# Reading a Minibinder Interface on a HEAT Repeat Protein

A tryptophan dominates this binding site: it sits on a helix of the target and touches residues from both binder helices that line the interface. The target is a HEAT repeat domain-containing protein from Thermoflexus, and the binder is a 66-residue minibinder. Every structure and every change in binding described here was computed, not measured at the bench.

Target sequence: MSPQASADPEIKRYLRDLGSSNPDRVRAAREALAALGAPALEALIAVLQEEEDSLRWEAVKALRDLGDPRAAPLFIRLLLEDPNPGVRWLAAEGLLRLDETGLQALLEALVHHSDSPWLREGARHVLKALAARGHRTELLPVLEAMDGLEPALTVPPAAQRALDSIFGHGSTA

Starting binder sequence: MKVTKEEFKRFVEAVVEELKKLGDPFATERFLESVLNFLVKEGLIPDEPEVVDEYELIIFEYAIDW

Predicted starting complex, target first:
């Protein structure tokens, strides 16, 4: 967390309000943090490492709404490790909102961590949504591999081919 | 008899409201997708990729606010 962001009394107040028992106050704080943009990013990330499920859930929702691509590695980590399926769902939604940046991070994670059932579950959600939007040719093979017999073995090469097709080979031109 | 997008939307809204109580949004999504696949197989929704994608989007949009 940057010293300027952590010292900002407005940000500190909004973070406190995320823990309020008043749902209107929680919603207003979440919306205010998302509207602040980059100054809120590091403060929200810090909440994820120190707090209980409900506060963590609200912080991830704010990070999703913020839409800052620097959160992509965090969303991937949450898909891999967070025990709360609601938090993992919000992380998947965060990647989806980041569009191309989220897709790239997710495919890279699938290359290396496809033995994780939680990662595959979140990836299925994101990739189905993006395939419906127009990446169908590149993403269907990844989705088919995830539903197959040995996804830990078959998803990584399918994800690598999708990465190369969408982000990689054409970039050398 | 056909299932319109408006009828499917109301169904998705009702299911999401009930299944939120179970706390597993991934299971909710898979259930709704299973219902959609059934409706397509029975001919109640046209089995055309473009059309099925529109119904799938309804599921995604309502799940987004989990």
């Amino acid at each position: 967390m940057s010293p300027q962001a952590s010292a900002d009394p407005e940000i500190k107040r909004y973070l406190r309000d995320l823990g309020s028992s008043n749902p209107d106050r929680v919603r207003a704080a979440r919306e205010a943090l998302a509207a602040l943009g980059a100054p809120a990013l590091e403060a929200l990330i810090a909440v994820l490492q120190e707090e209980e499920d409900s506060l963590r859930w609200e912080a991830v929702k704010a990070l999703r709404d913020l839409g800052d691509p620097r959160a992509a590695p965090l969303f991937i980590r949450l898909l891999l490790e967070d025990p709360n399926p609601g938090v993992r769902w919000l992380a998947a939604e965060g990647l989806l909102r980041l569009d191309e940046t989220g897709l790239q991070a997710l495919l890279e994670a699938l290359v290396h961590h496809s033995d994780s059932p939680w990662l595959r579950e979140g990836a299925r959600h994101v990739l189905k949504a993006l395939a419906a939007r127009g990446h169908r040719t590149e993403l269907l093979p990844v989705l088919e591999a995830m539903d197959g017999l040995e996804p830990a073995l078959t998803v990584p090469p399918a994800a690598q081919r999708a990465l190369d097709s969408i982000f990689g080979h054409g970039s050398t031109a | 008899m056909k299932v319109t997008k408006e009828e499917f939307k109301r169904f998705v809204e009702a299911v999401v409201e009930e299944l939120k109580k179970l706390g597993d949004p991934f299971a909710t999504e898979r259930f709704l997708e299973s219902v959609l696949n059934f409706l397509v197989k029975e001919g109640l929704i046209p089995d055309e990729p473009e059309v099925v994608d529109e119904y799938e989007l309804i599921i995604f949009e309502y799940a987004i606010d989990w």

That tryptophan is target W89. In the starting design, binder P25, F26 and E29 on helix 2 packed against it, as did A63 on helix 3 and W66 in the tail. Around it lay a mostly basic surface: target R124, K128 and R136 formed salt bridges with binder E33, E56 and D53 respectively. Target H125 and A129 received binder F60. Each variant below was compared with the template, the best design so far.

## Around W89: helix 2 and its helix 3 neighbors

The first variant carried the substitutions F26L, E29Q, E56R and A63L, and it scored below the template, which was kept. F26 had packed on target R88, W89, E121 and G122, while E29 had hydrogen-bonded to H125. The model gave no reliable pose, so the new contacts are unknown. One likely cost was charge: E56R placed a positive side chain where an acid had paired with target K128.

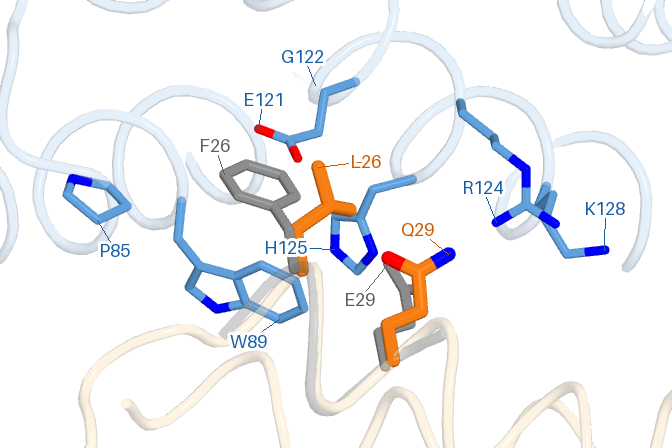
Binder F26L and E29Q (old side chains gray, new ones orange) laid onto the earlier pose, near target W89, E121 and H125 (blue). Each close-up shows one of several predicted models, with close polar atoms joined by dashes; only those that persist from model to model count as bonds in the text.

The next variant combined E29Y, R30W, D53Q and I64Y. Predicted binding was weaker, and the template stayed. D53Q removed the negative charge that had paired with target R136, a plausible loss. R30 had sat near target R124, a like charge, yet replacing it here brought no net gain. With the pose uncertain, the four effects cannot be separated.

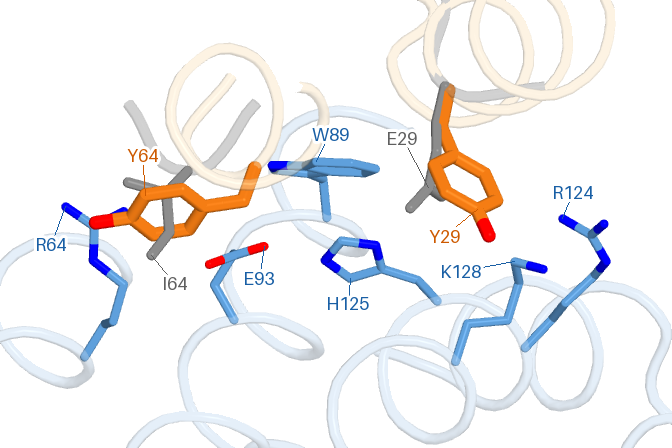
Binder I64Y and E29Y laid onto the earlier pose, near target R64, W89, E93 and H125.

F26L returned, this time with E56I, and predicted affinity was again lower than the template's, which carried on. Leucine is nonpolar like phenylalanine but lacks its flat ring, and isoleucine cannot form the salt bridge that E56 made with target K128. Either change may have hurt; the modelled pose was too uncertain to say which.

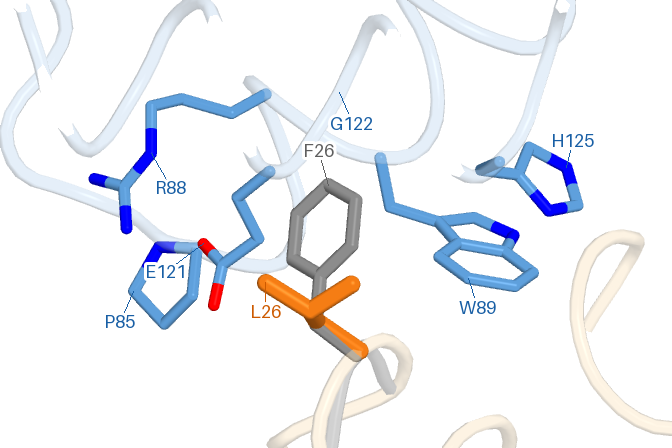
Binder F26L laid onto the earlier pose, near target R88, W89, E121 and G122.

F26Y came with F60M, and this pair too scored below the unchanged template. Tyrosine keeps the ring at position 26 but adds a polar hydroxyl; methionine gives up the ring that F60 had set against target H125 and A129. Losing that aromatic surface may have mattered, though no dependable contacts emerged to test the idea.

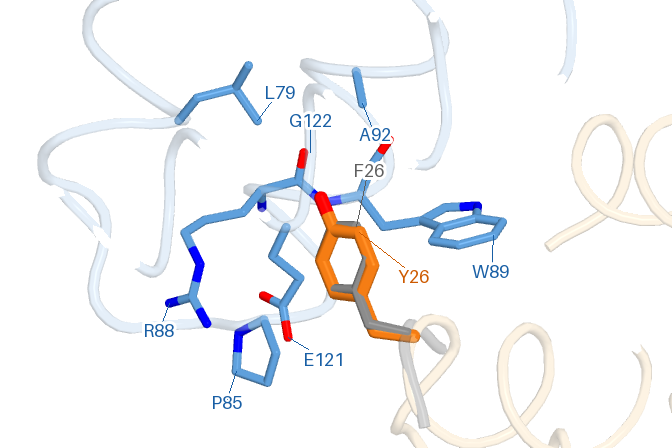
Binder F26Y near target P85, W89, E121 and G122.

The substitutions F26I and A63L were expected to reduce affinity by a large margin, so the template was retained. Isoleucine, like leucine, offers target W89 and its neighbors no aromatic ring, which may be part of the cost. A63 had also packed on W89, and the larger leucine was tested only alongside F26I. The pose was again unresolved.

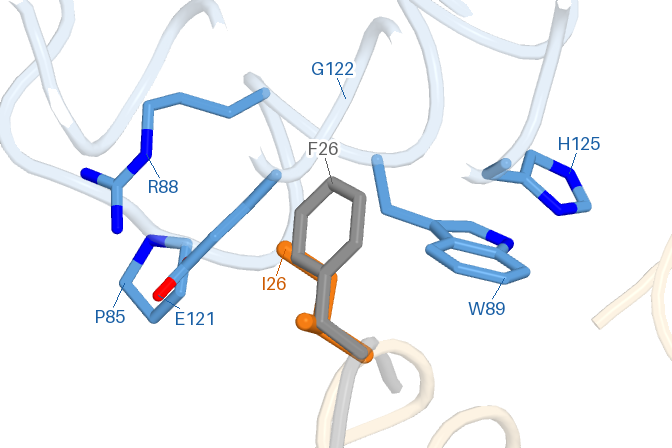
Binder F26I near target R88, W89, E121 and G122.

## The helix 3 face: H125, K128 and A132

M1G and F60V left predicted binding about level with the template, which was not replaced. M1 had no steady target contact, and neither did G1. V60 still packed on target H125 and A129, so a smaller nonpolar side chain apparently sufficed there, even though the salt bridge between binder E56 and target K128 disappeared from the model.

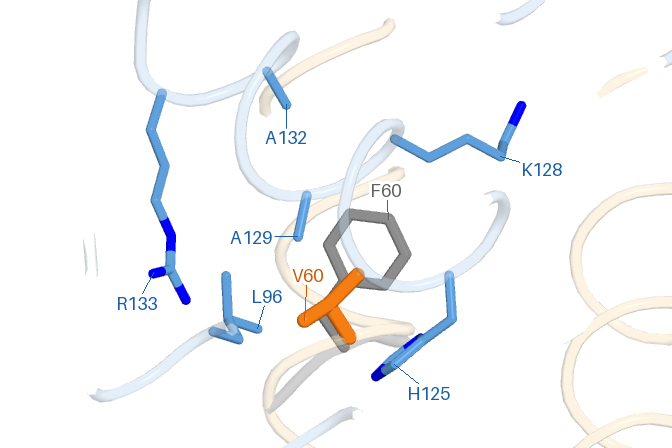
Binder F60V near target H125, A129 and R133.

P49Q and E56Y together were predicted to bind far more strongly, and this variant became the new template. Q49 now packed on target R136, which P49 had not steadily touched. Y56 gave up E56's salt bridge but packed on target K128 and A132, perhaps because its broad ring covered more surface. Binder L57 also reached A132, and F60 reached R133. The pair was never split, so neither substitution earns sole credit.

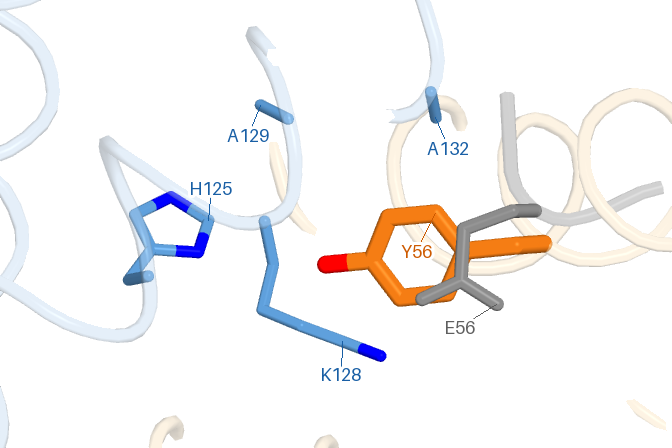
Binder E56Y near target K128, A129 and A132.

## Position 26 on the new template

F26Y, now paired with I64E, scored far below the template, which stayed in place. Y26 kept its packing on target R88, W89, E121 and G122 and gained a hydrogen bond to the backbone of R88, but no longer packed on P85. E64 formed a salt bridge with target R97 while sitting close to E93, another acid; that repulsion may have contributed. Packing of Y56 on A132 and of F60 on R133 was also lost.

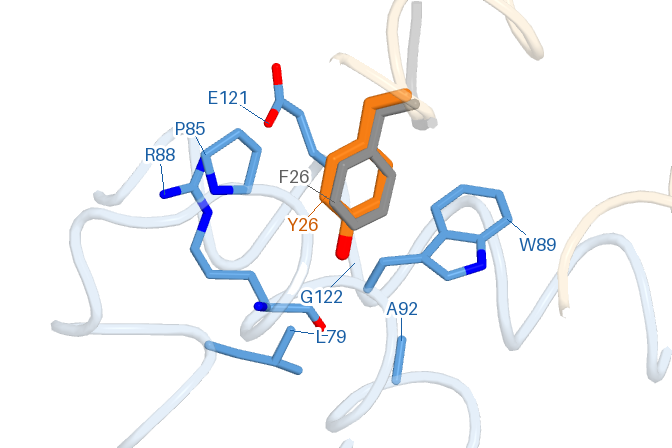
Binder F26Y near target P85, R88, W89 and E121.

With F26Y and E33D, predicted affinity was much lower, and the template held. The binder adopted a different pose: Y26 hydrogen-bonded to the target's own D53 and packed on that residue, S54 and W57. D33, one carbon shorter than glutamate, merely grazed target P85 where E33 had bridged to R124. Losing that charge pairing may have weakened the original arrangement.

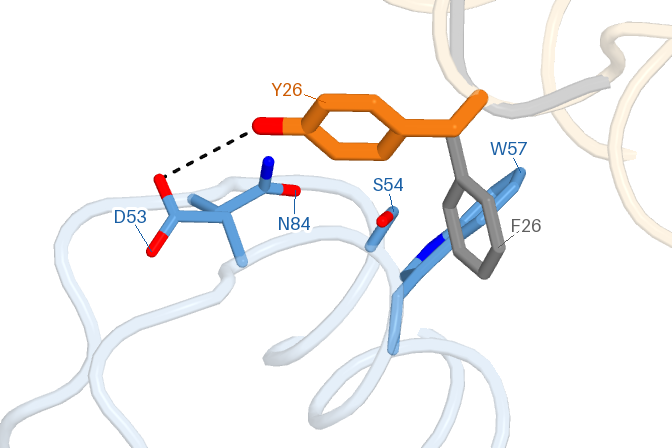
Binder F26Y in its new pose, with the old binder laid over it, near target D53, S54 and W57.

## Across both helices: R124, R136 and the H125 groove

The variant with R30E, Q49D, F60Y and A63L was predicted to bind far more weakly, leaving the template as it was. Y60 gained hydrogen bonds to target E93 and R133, and L63 still packed on W89. However, E30 lost R30's contact with R124, D49 had only a slight contact with R136, and position 63 lost its backbone hydrogen bond to W89. These losses may have outweighed the gains, but the contacts alone do not settle it.

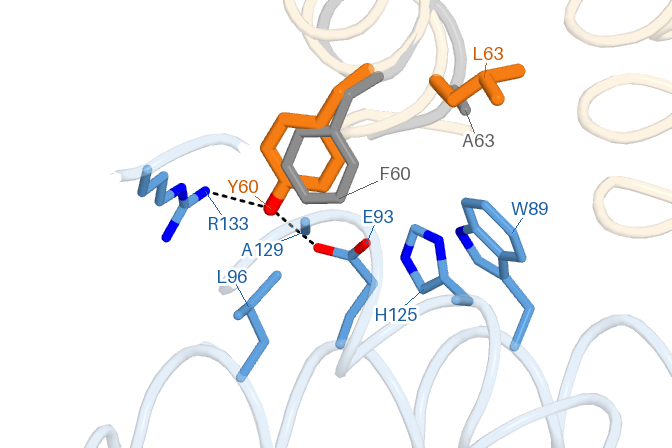
Binder F60Y and A63L near target W89, E93, H125 and R133.

D24P, P25D, R30H and Y56K gave a variant that scored far below the template, which was kept. P25 had packed on target P85 and W89, and Y56 on K128 and A132. Y56K probably set two positive charges against each other at K128. No trustworthy pose was available to confirm this or to judge the other three substitutions.

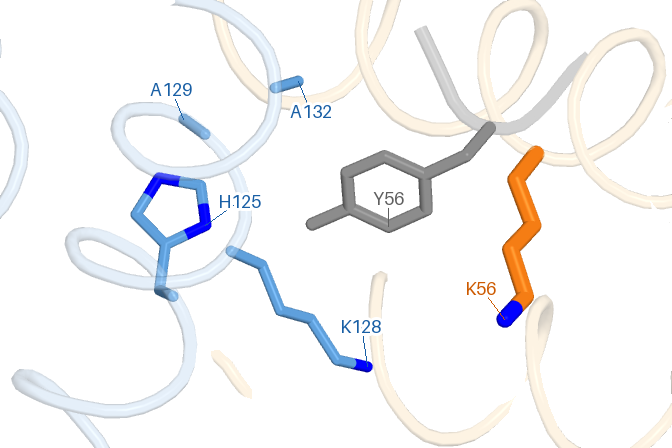
Binder Y56K near target H125, K128 and A132.

E29F, Y56I, L57F and D65E were together expected to reduce affinity sharply, and the template remained. Phenylalanine at position 29 cannot make the hydrogen bond that E29 made to target H125, a reasonable suspect. Y56I also removed a ring beside K128 and A132. The prediction left the resulting contacts unclear, and D65 had no steady contact beforehand.

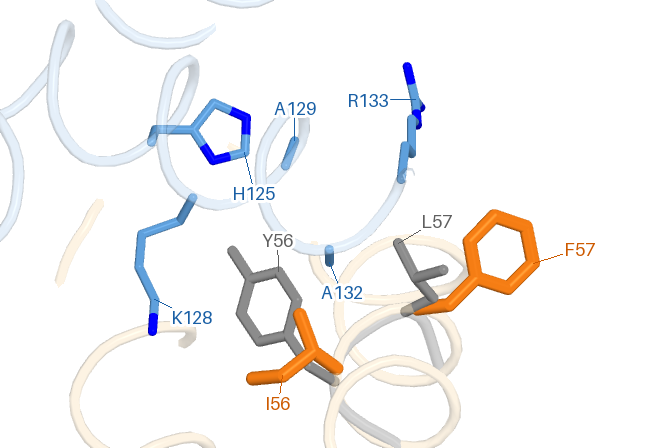
Binder Y56I and L57F laid onto the earlier pose, near target K128, A132 and R133.

Q49W, D53G, Y56E and F60L produced much weaker predicted binding, so the template survived. W49 still packed on target R136, and E56 restored a salt bridge with K128. But G53 has no side chain to replace D53's salt bridge with R136, and L60 made only light contact with H125, K128 and A129. The missing acid at 53 is a likely contributor within a pose that had shifted.

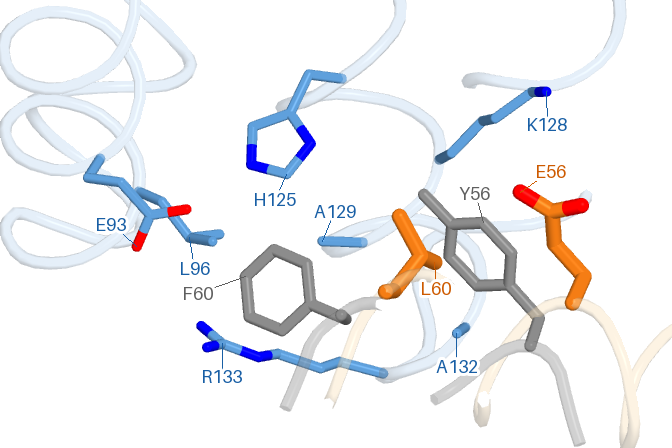
Binder F60L and Y56E near target H125, K128, A132 and R133.

F31I, N37K, F60V and I64A scored above the template and replaced it. The contacts do not explain the gain: V60 packed only on target H125, giving up L96, A129 and R133, while K37 came near R124, a like charge. Position 31 had no steady target contact before or after. A64 kept the hydrogen bond to R64, as it is made by the binder's backbone and not by the side chain.

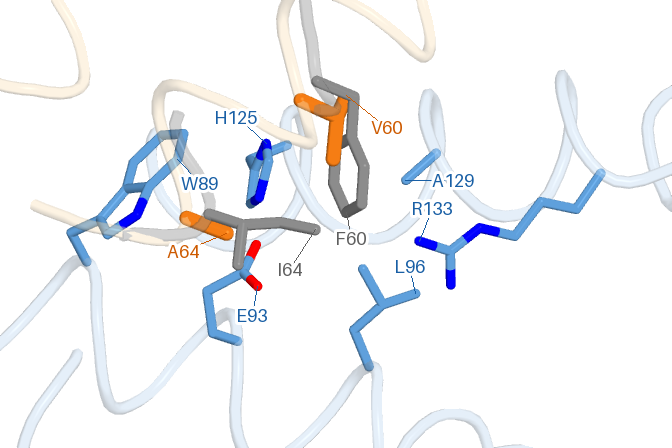
Binder F60V and I64A near target W89, E93, H125 and A129.

## The R124 and K128 edge

R30E and E33K swapped the charges at two helix 2 positions, and predicted binding was far weaker; the template did not change. R30 had made slight contact with target R124, while E33 had formed salt bridges with both R124 and K128. K33 would set a positive charge against those two basic residues, which probably cost more than E30 could recover. The pose itself was not reliable.

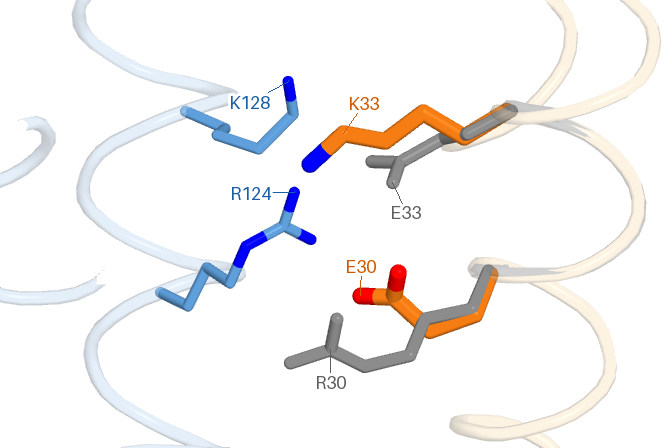
Binder E33K and R30E laid onto the earlier pose, near target R124 and K128.

## Back to W89

F26W, E29Y, D53S and A63I scored far below the template, which was retained. The binder settled elsewhere: W26 packed on target S54 and W57, Y29 on W57 and G86, and I63 on W57. S53 hydrogen-bonded to W89 and E121, but the salt bridge from D53 to R136 was gone. The bulkier tryptophan may not have suited F26's original site.

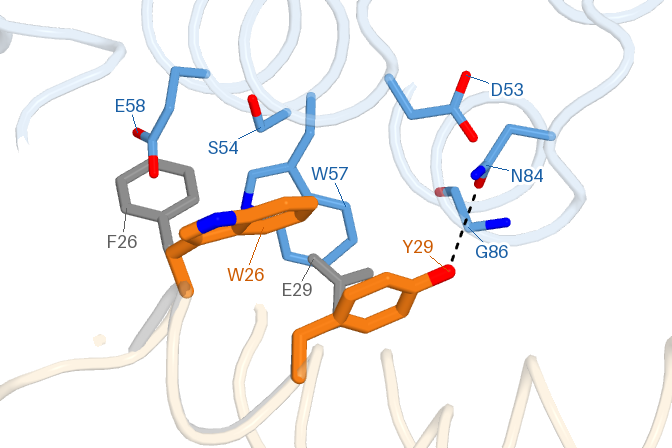
Binder F26W and E29Y in the new pose, with the old binder laid over it, near target S54, W57 and G86.

K20R and A63L gave higher predicted affinity than the template, and the variant took its place. Neither K20 nor R20 steadily touched the target. L63 kept both its backbone hydrogen bond to W89 and its packing there, perhaps with more nonpolar surface. V60 additionally packed on A129, and D65 formed a salt bridge with R64. The two substitutions were not tested apart.

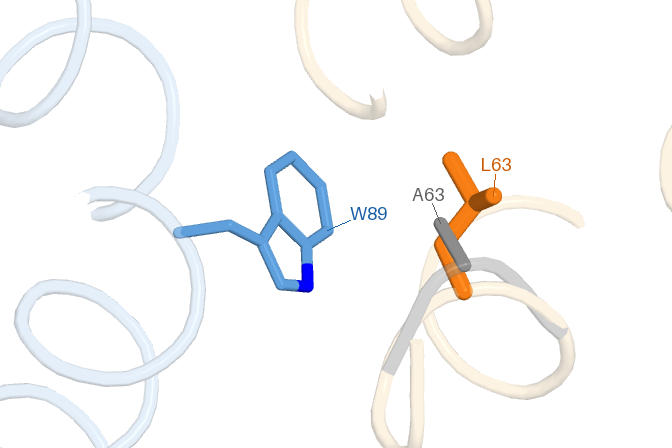
Binder A63L near target W89.

## What this target wants from a binder

The last variant was the best overall, with predicted binding far stronger than the starting design's.

Best design by prediction: MKVTKEEFKRFVEAVVEELRKLGDPFATERILESVLKFLVKEGLIPDEQEVVDEYYLIIVEYLADW

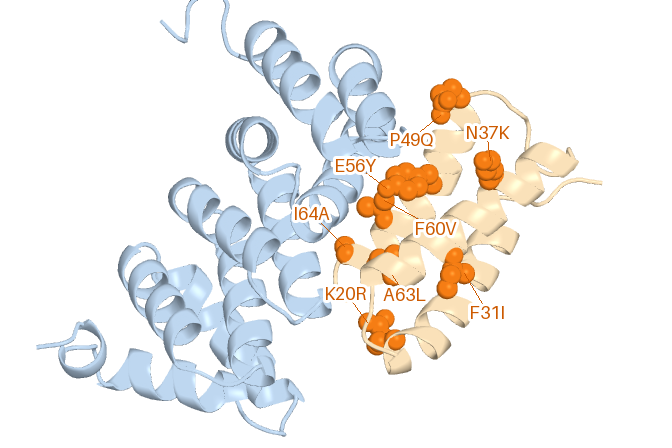
The whole complex, target pale blue and binder pale orange, with side chains that differ from the start shown as orange spheres.

Around target W89, the predictions favor phenylalanine at binder position 26, with P25 and W66 alongside. Leucine, isoleucine, tyrosine and tryptophan at 26 all appeared in losing variants, though never alone. Leucine at 63 is less certain: it lost in three combinations before appearing in a winning one.

Against the basic surface, the predictions favor acids at 33 and 53, facing R124, K128 and R136, and glutamate at 29 for H125. Avoid a positive charge at 33. An acid at 30, despite R124 nearby, appeared only in variants that fared far worse.

On helix 3, tyrosine at 56 and glutamine at 49 are favored as a pair, covering K128, A132 and R136. Valine at 60 is tolerated and appeared in both later gains. At 64, small alanine is favored over tyrosine or glutamate, since the backbone makes the contact with R64. Because most substitutions were tested in groups, these are preferences to test singly, not settled rules.